# A nanobody against an XRE family transcriptional regulator

The target was an XRE family transcriptional regulator from Pseudomonadota.

Target sequence: MSDDHIFRKRIECKLELDHVSKETGISAKLIRAIEKADKKPFSSVLSYKMTERKLDSYYAIKLNVSHKKNTIPSFLRSKIGSQ

Starting nanobody, numbered sequentially along the chain: QVQLVESGGGLVQAGGSLRLSCAVSGRILSVSGMGWFRQAPGKEREFVATISGSGSTTLYADSVKGRFTISRDTAKNMVFLQMNSLKIEDTALYYCAVDLYWDSSSSPKASEYDYWGQGTQVTVSS

All structures and binding effects described here were inferred by computation rather than observed.

## CDR3 and CDR2 contacts

In round 1, with Y101D in the sequence, predicted affinity was far lower. The binder's Tyr101, in CDR3, had lain against the target's helical residues Phe7, Arg32, Glu35 and Lys36, whereas the variant found no reliable pose. A short carboxylate probably could not replace a ring spanning that broad surface.

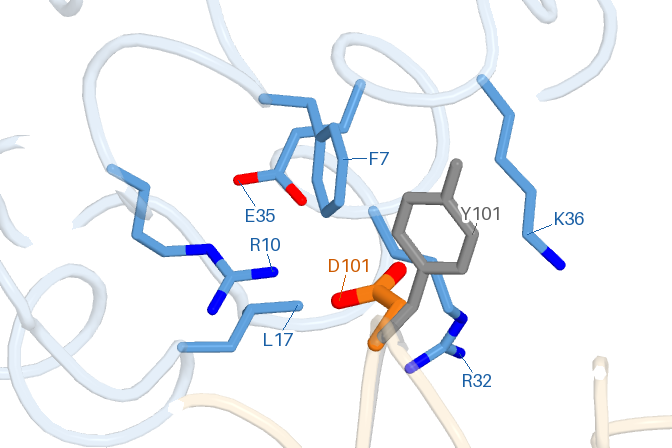
Y101D laid onto the earlier pose near target Phe7, Arg32, Glu35 and Lys36, with the old side chain gray, the new one orange and target residues blue. Only one of the repeated predictions is pictured each time, with dashes for its possible hydrogen bonds; the text counts only contacts that most of the models share.

Round 2 paired G53T with S106P, and binding was expected to fall far below that of the reference, the best design so far. Gly53 in CDR2 had made a backbone hydrogen bond to target Glu16, while Ser106 in CDR3 had grazed target Arg32. The variant's placement was uncertain. Both edits restrict backbone freedom, and either could have been responsible.

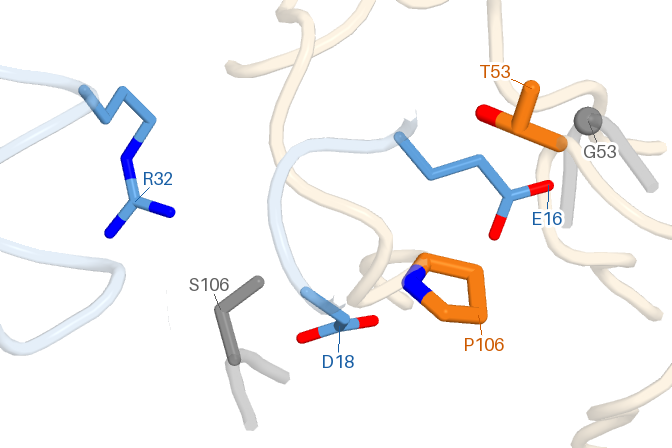
G53T and S106P laid onto the earlier pose near target Glu16, Asp18 and Arg32.

In round 3, G53Q and L100M yielded a binder predicted to grip less firmly. Gln53 kept the backbone bond to target Glu16 and added packing there. In CDR3, Met100 reproduced the leucine's contact with target Phe7 and its backbone bond to Arg10. The contacts did not explain the decline.

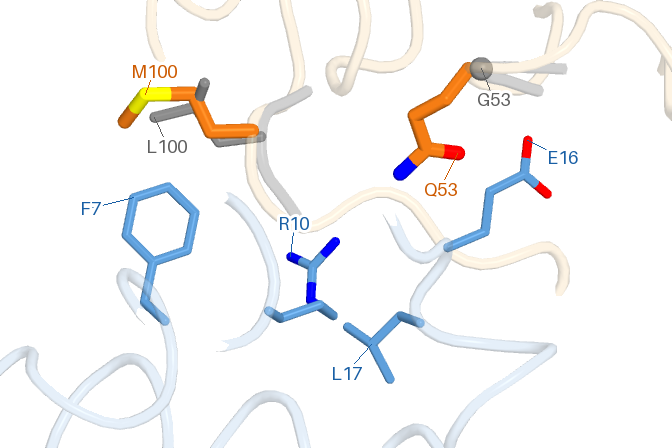
G53Q and L100M near target Phe7, Arg10 and Glu16.

Round 4 made two CDR3 edits, W102M and D103N, and the computed outcome was a steep decline. Trp102 had only brushed target Leu17 and Asp18. Asp103 had packed against target Leu17 and Ala28 and formed a salt bridge with Arg32, despite lying near the like-charged Asp18. Neutral asparagine cannot form that bridge, but with two edits and no dependable pose, the cause remained open.

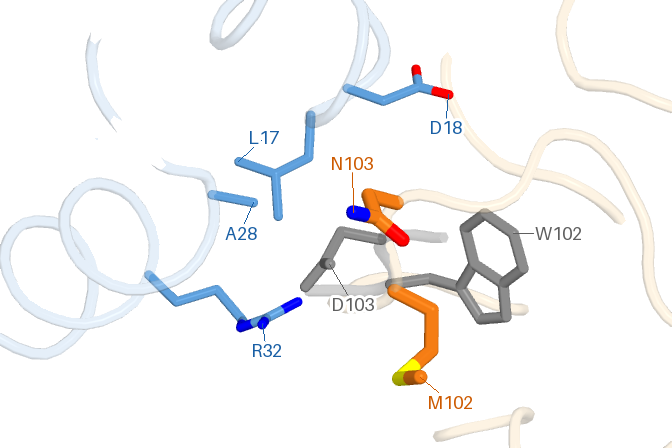
W102M and D103N near target Leu17, Asp18, Ala28 and Arg32.

## The periphery of CDR3

In round 5, S106R probably left the binder holding the target more tightly, according to the prediction. Where serine had scarcely reached target Arg32, arginine packed against it. The new charge also sat near the target's positive Arg32 and Lys36, and binder Glu112 lost its salt bridge to Lys36. Arginines can stack despite their like charges, so the added packing may have outweighed those costs. This variant became the reference.

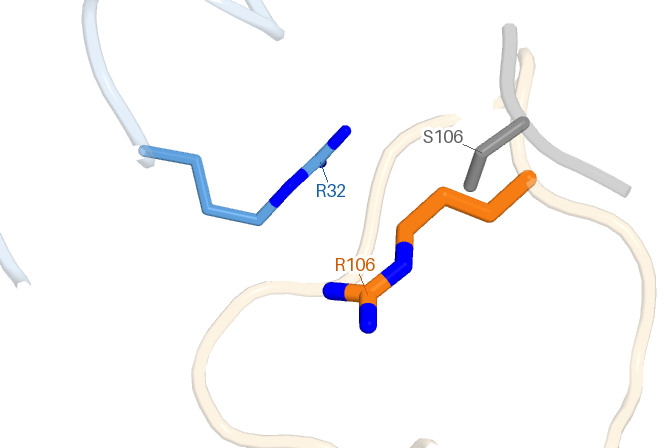
S106R beside target Arg32.

Once W102F and E112D were introduced in round 6, predicted affinity was higher. Phe102, like the tryptophan, only skimmed target Leu17 and Asp18, and neither acid at CDR3 position 112 made a lasting target contact. Binder Tyr101 lost a backbone bond that it made to target Arg32 in the reference. The contacts offered no explanation for the gain. Both edits were carried forward.

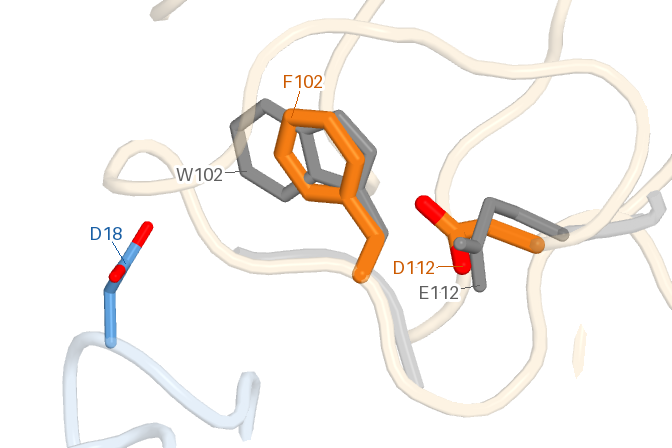
W102F and E112D, with target Asp18 drawn.

## The target's Lys14–Glu16 loop and its surroundings

With G53L in round 7, binding was expected to decrease sharply. Gly53 made only slight contact with target Glu16 in this reference. Leu53 packed against that residue and bonded to it through the backbone, while binder Val31 gained contact with target Ile11. The added contacts did not account for the loss. Since threonine and glutamine had also appeared in poorer variants, CDR2 may need glycine's small size or backbone freedom here.

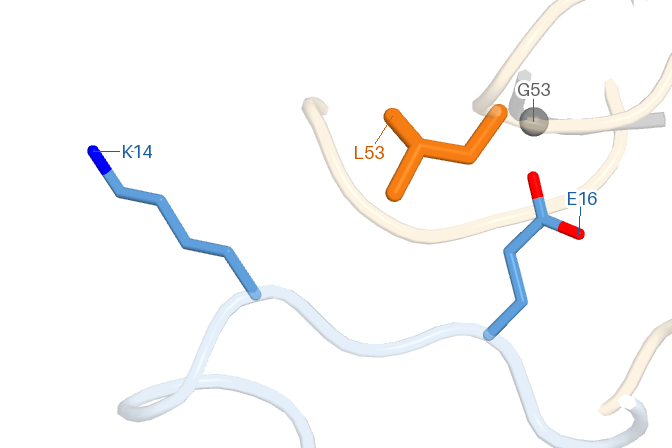
G53L near target Lys14 and Glu16.

In round 8, V31N and S54K gave a binder modelled to grip far less firmly. Val31 in CDR1 had rested on target Lys14 and Leu15, and Ser54 in CDR2 had made backbone and side-chain hydrogen bonds to target Glu16. No trustworthy pose emerged. Lysine might have complemented the glutamate, but the pair also removed a nonpolar contact and a hydroxyl, and their effects could not be separated.

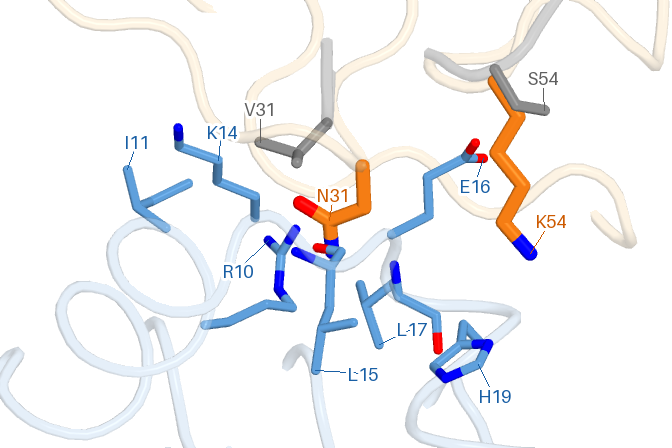
V31N and S54K laid onto the earlier pose near target Lys14, Leu15 and Glu16.

Round 9 combined S54N with F102D, and the predicted result was a large decline. Ser54 had bonded to target Glu16 and Phe102 had lain at the edge of target Leu17 and Asp18, but the variant could not be placed with confidence. An acid near Asp18 may have been repelled, although the serine edit could also have contributed.

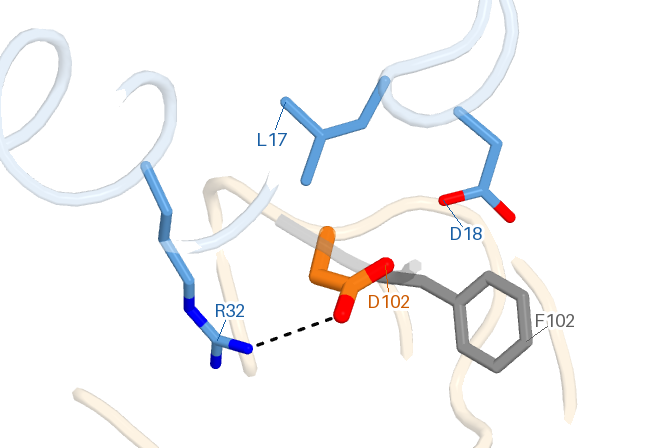
F102D near target Leu17, Asp18 and Arg32.

## The surface around target Asp18 and Arg32

In round 10, D103F probably left the binder much more loosely bound, as modelled. Asp103 had touched target Ala28 and paired with Arg32, close to Asp18, whereas the variant had no well-defined pose. Phenylalanine removed the salt bridge and introduced a large, rigid ring, perhaps more than the site could hold.

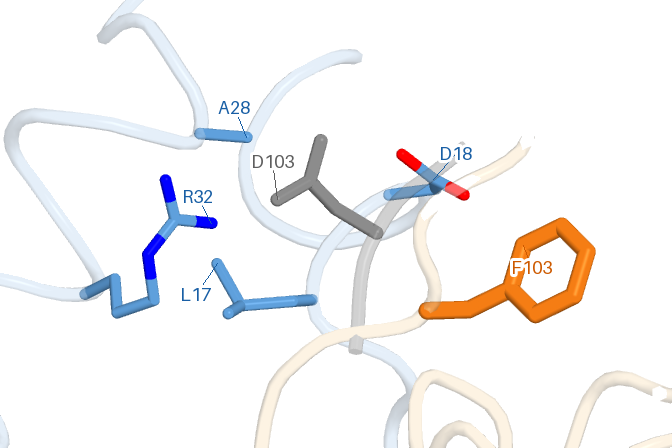
D103F laid onto the earlier pose near target Leu17, Asp18, Ala28 and Arg32.

With S52Q in CDR2 in round 11, computed affinity was lower. Ser52 had hardly met target Glu16, whereas glutamine packed against it and hydrogen-bonded to both Glu16 and Asp18. The contacts left the decline unexplained, though new polar bonds do not always repay the cost of displacing water and fixing a flexible side chain.

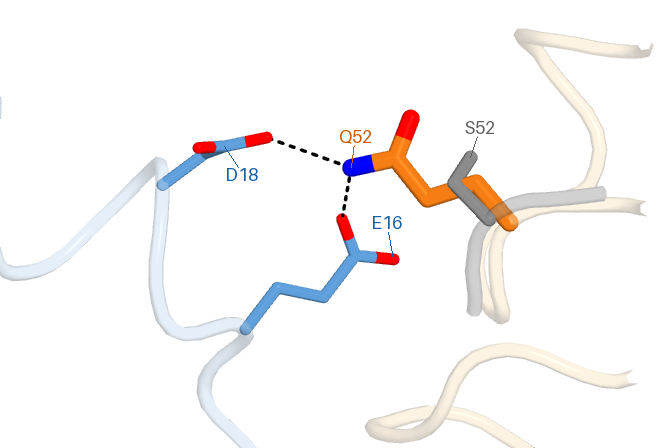
S52Q near target Glu16 and Asp18.

Round 12 brought Y101R and S104F into CDR3, and binding was expected to drop far below the reference. Arg101 still packed against target Arg32, Glu35 and Lys36 and gained a salt bridge to Glu35, but lost the tyrosine's contact with Phe7. Phe104 kept the backbone bond to target Asp18 while exchanging serine's side-chain hydrogen bond for packing. Either loss may have mattered, and the new salt bridge apparently did not compensate.

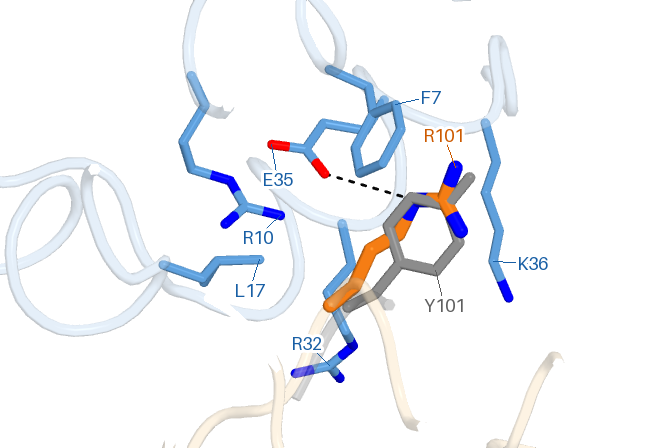
Y101R near target Phe7, Arg32, Glu35 and Lys36.

In round 13, S54Q and D103V yielded a binder predicted to grip more firmly. Gln54 retained the backbone bond to target Glu16, with packing in place of serine's side-chain bond. Val103 gave up the salt bridge to target Arg32, removed the like-charge clash with Asp18, and nestled against Leu17, Ala28 and Arg32.

Elsewhere, binder Asp112 formed a salt bridge with target Arg32, and Tyr101 regained its backbone bond to that residue. Binder Val31 gained contact with target Ile11 as binder Ile28 lost it. A compact nonpolar side chain may suit position 103, especially with another acid serving Arg32, but neither edit was tested alone. Both entered the reference.

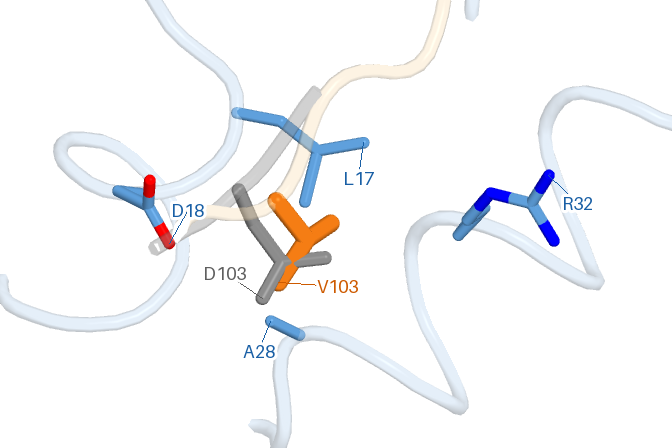
D103V near target Leu17, Asp18, Ala28 and Arg32.

## Packing by CDR3 and CDR1

Round 14 introduced Y101V and V103M, and the computed outcome was a severe decline. Tyr101 had covered target Phe7, Arg32, Glu35 and Lys36, with Val103 against Leu17, Ala28 and Arg32. The variant lacked a credible pose. Shrinking one side chain may have left a gap, while lengthening the other may have caused crowding.

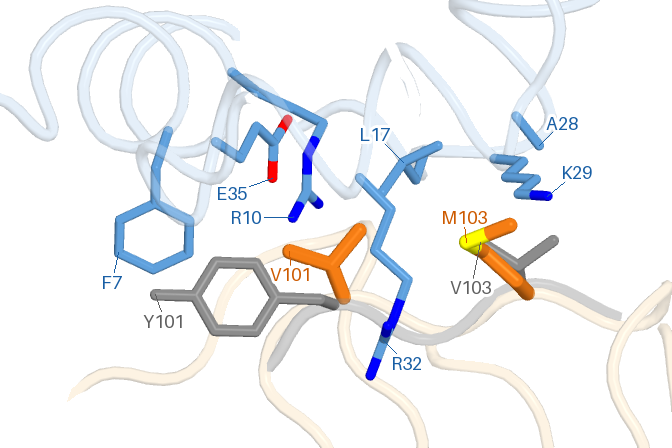
Y101V and V103M laid onto the earlier pose near target Phe7, Leu17, Ala28, Arg32 and Glu35.

In round 15, S30I and Y101L were predicted to leave the binder holding far less tightly. Ser30 in CDR1 had been only marginally in touch with target Glu16, while Tyr101 had supplied broad packing and a backbone bond to target Arg32. The pose was unresolved. Ile30 could have contributed, but every replacement of Tyr101 had accompanied a large loss, suggesting a need for its aromatic ring.

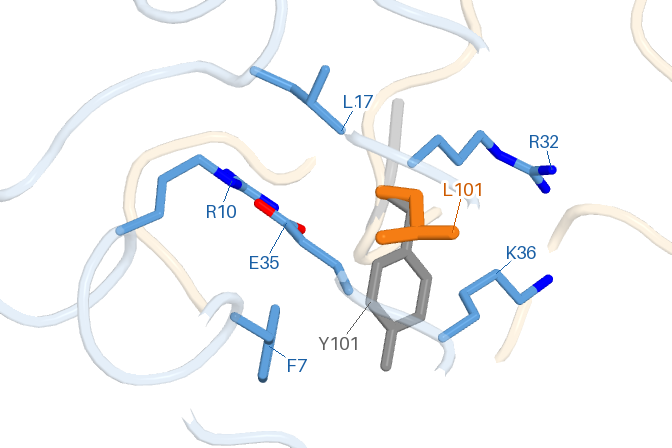
Y101L laid onto the earlier pose near target Phe7, Arg32, Glu35 and Lys36.

With V31S in round 16, expected affinity was much lower. Val31 had packed against target Ile11, Lys14 and Leu15 and made a backbone bond to Arg10, whereas the serine variant had no secure placement. As with the earlier asparagine, a polar side chain probably covered this largely nonpolar patch poorly.

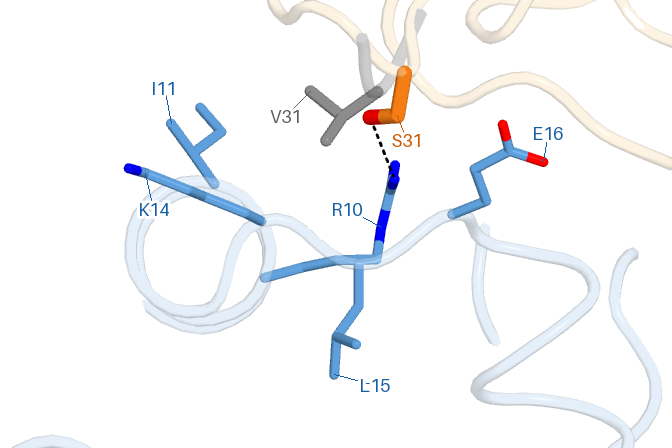
V31S near target Arg10, Ile11, Lys14 and Leu15.

## What the target asks of a binder

The best design was the reference from round 13, carrying S54Q, W102F, D103V, S106R and E112D. Its interface was modelled with confidence, and its predicted binding was far better than that of the starting nanobody.

Final sequence: QVQLVESGGGLVQAGGSLRLSCAVSGRILSVSGMGWFRQAPGKEREFVATISGQGSTTLYADSVKGRFTISRDTAKNMVFLQMNSLKIEDTALYYCAVDLYFVSSRSPKASDYDYWGQGTQVTVSS

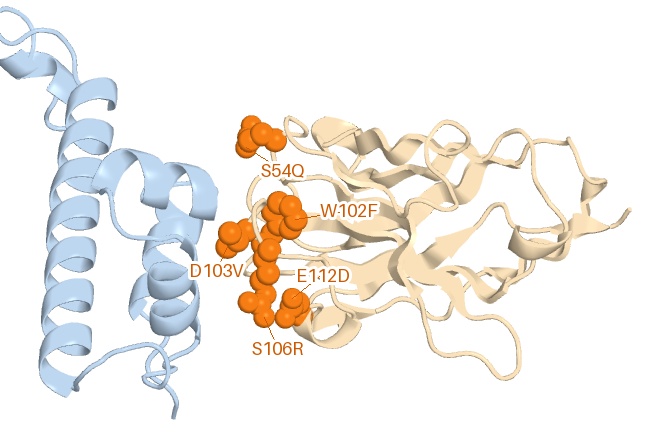
The final complex, with the target pale blue, the binder pale orange and side chains that differ from the start shown as orange spheres.

The predictions favored a nonpolar core: binder Tyr101 across target Phe7, Arg32, Glu35 and Lys36, Val31 on Ile11, Lys14 and Leu15, and Leu100 against Phe7. A compact Val103 appeared to suit target Leu17 and Ala28, although it arrived together with Gln54.

Around that core, they favored Gly53 and Gln54 making backbone bonds to target Glu16, Ser104 hydrogen-bonding to Asp18, and Arg106 and Asp112 engaging Arg32 through packing and a salt bridge, respectively. Position 102 was aromatic in every reference, despite making little contact.

The predictions disfavored replacing Tyr101, making position 31 polar, enlarging positions 52 or 53, and placing a bulky ring at 103. Additional contacts alone were no guarantee of tighter predicted binding.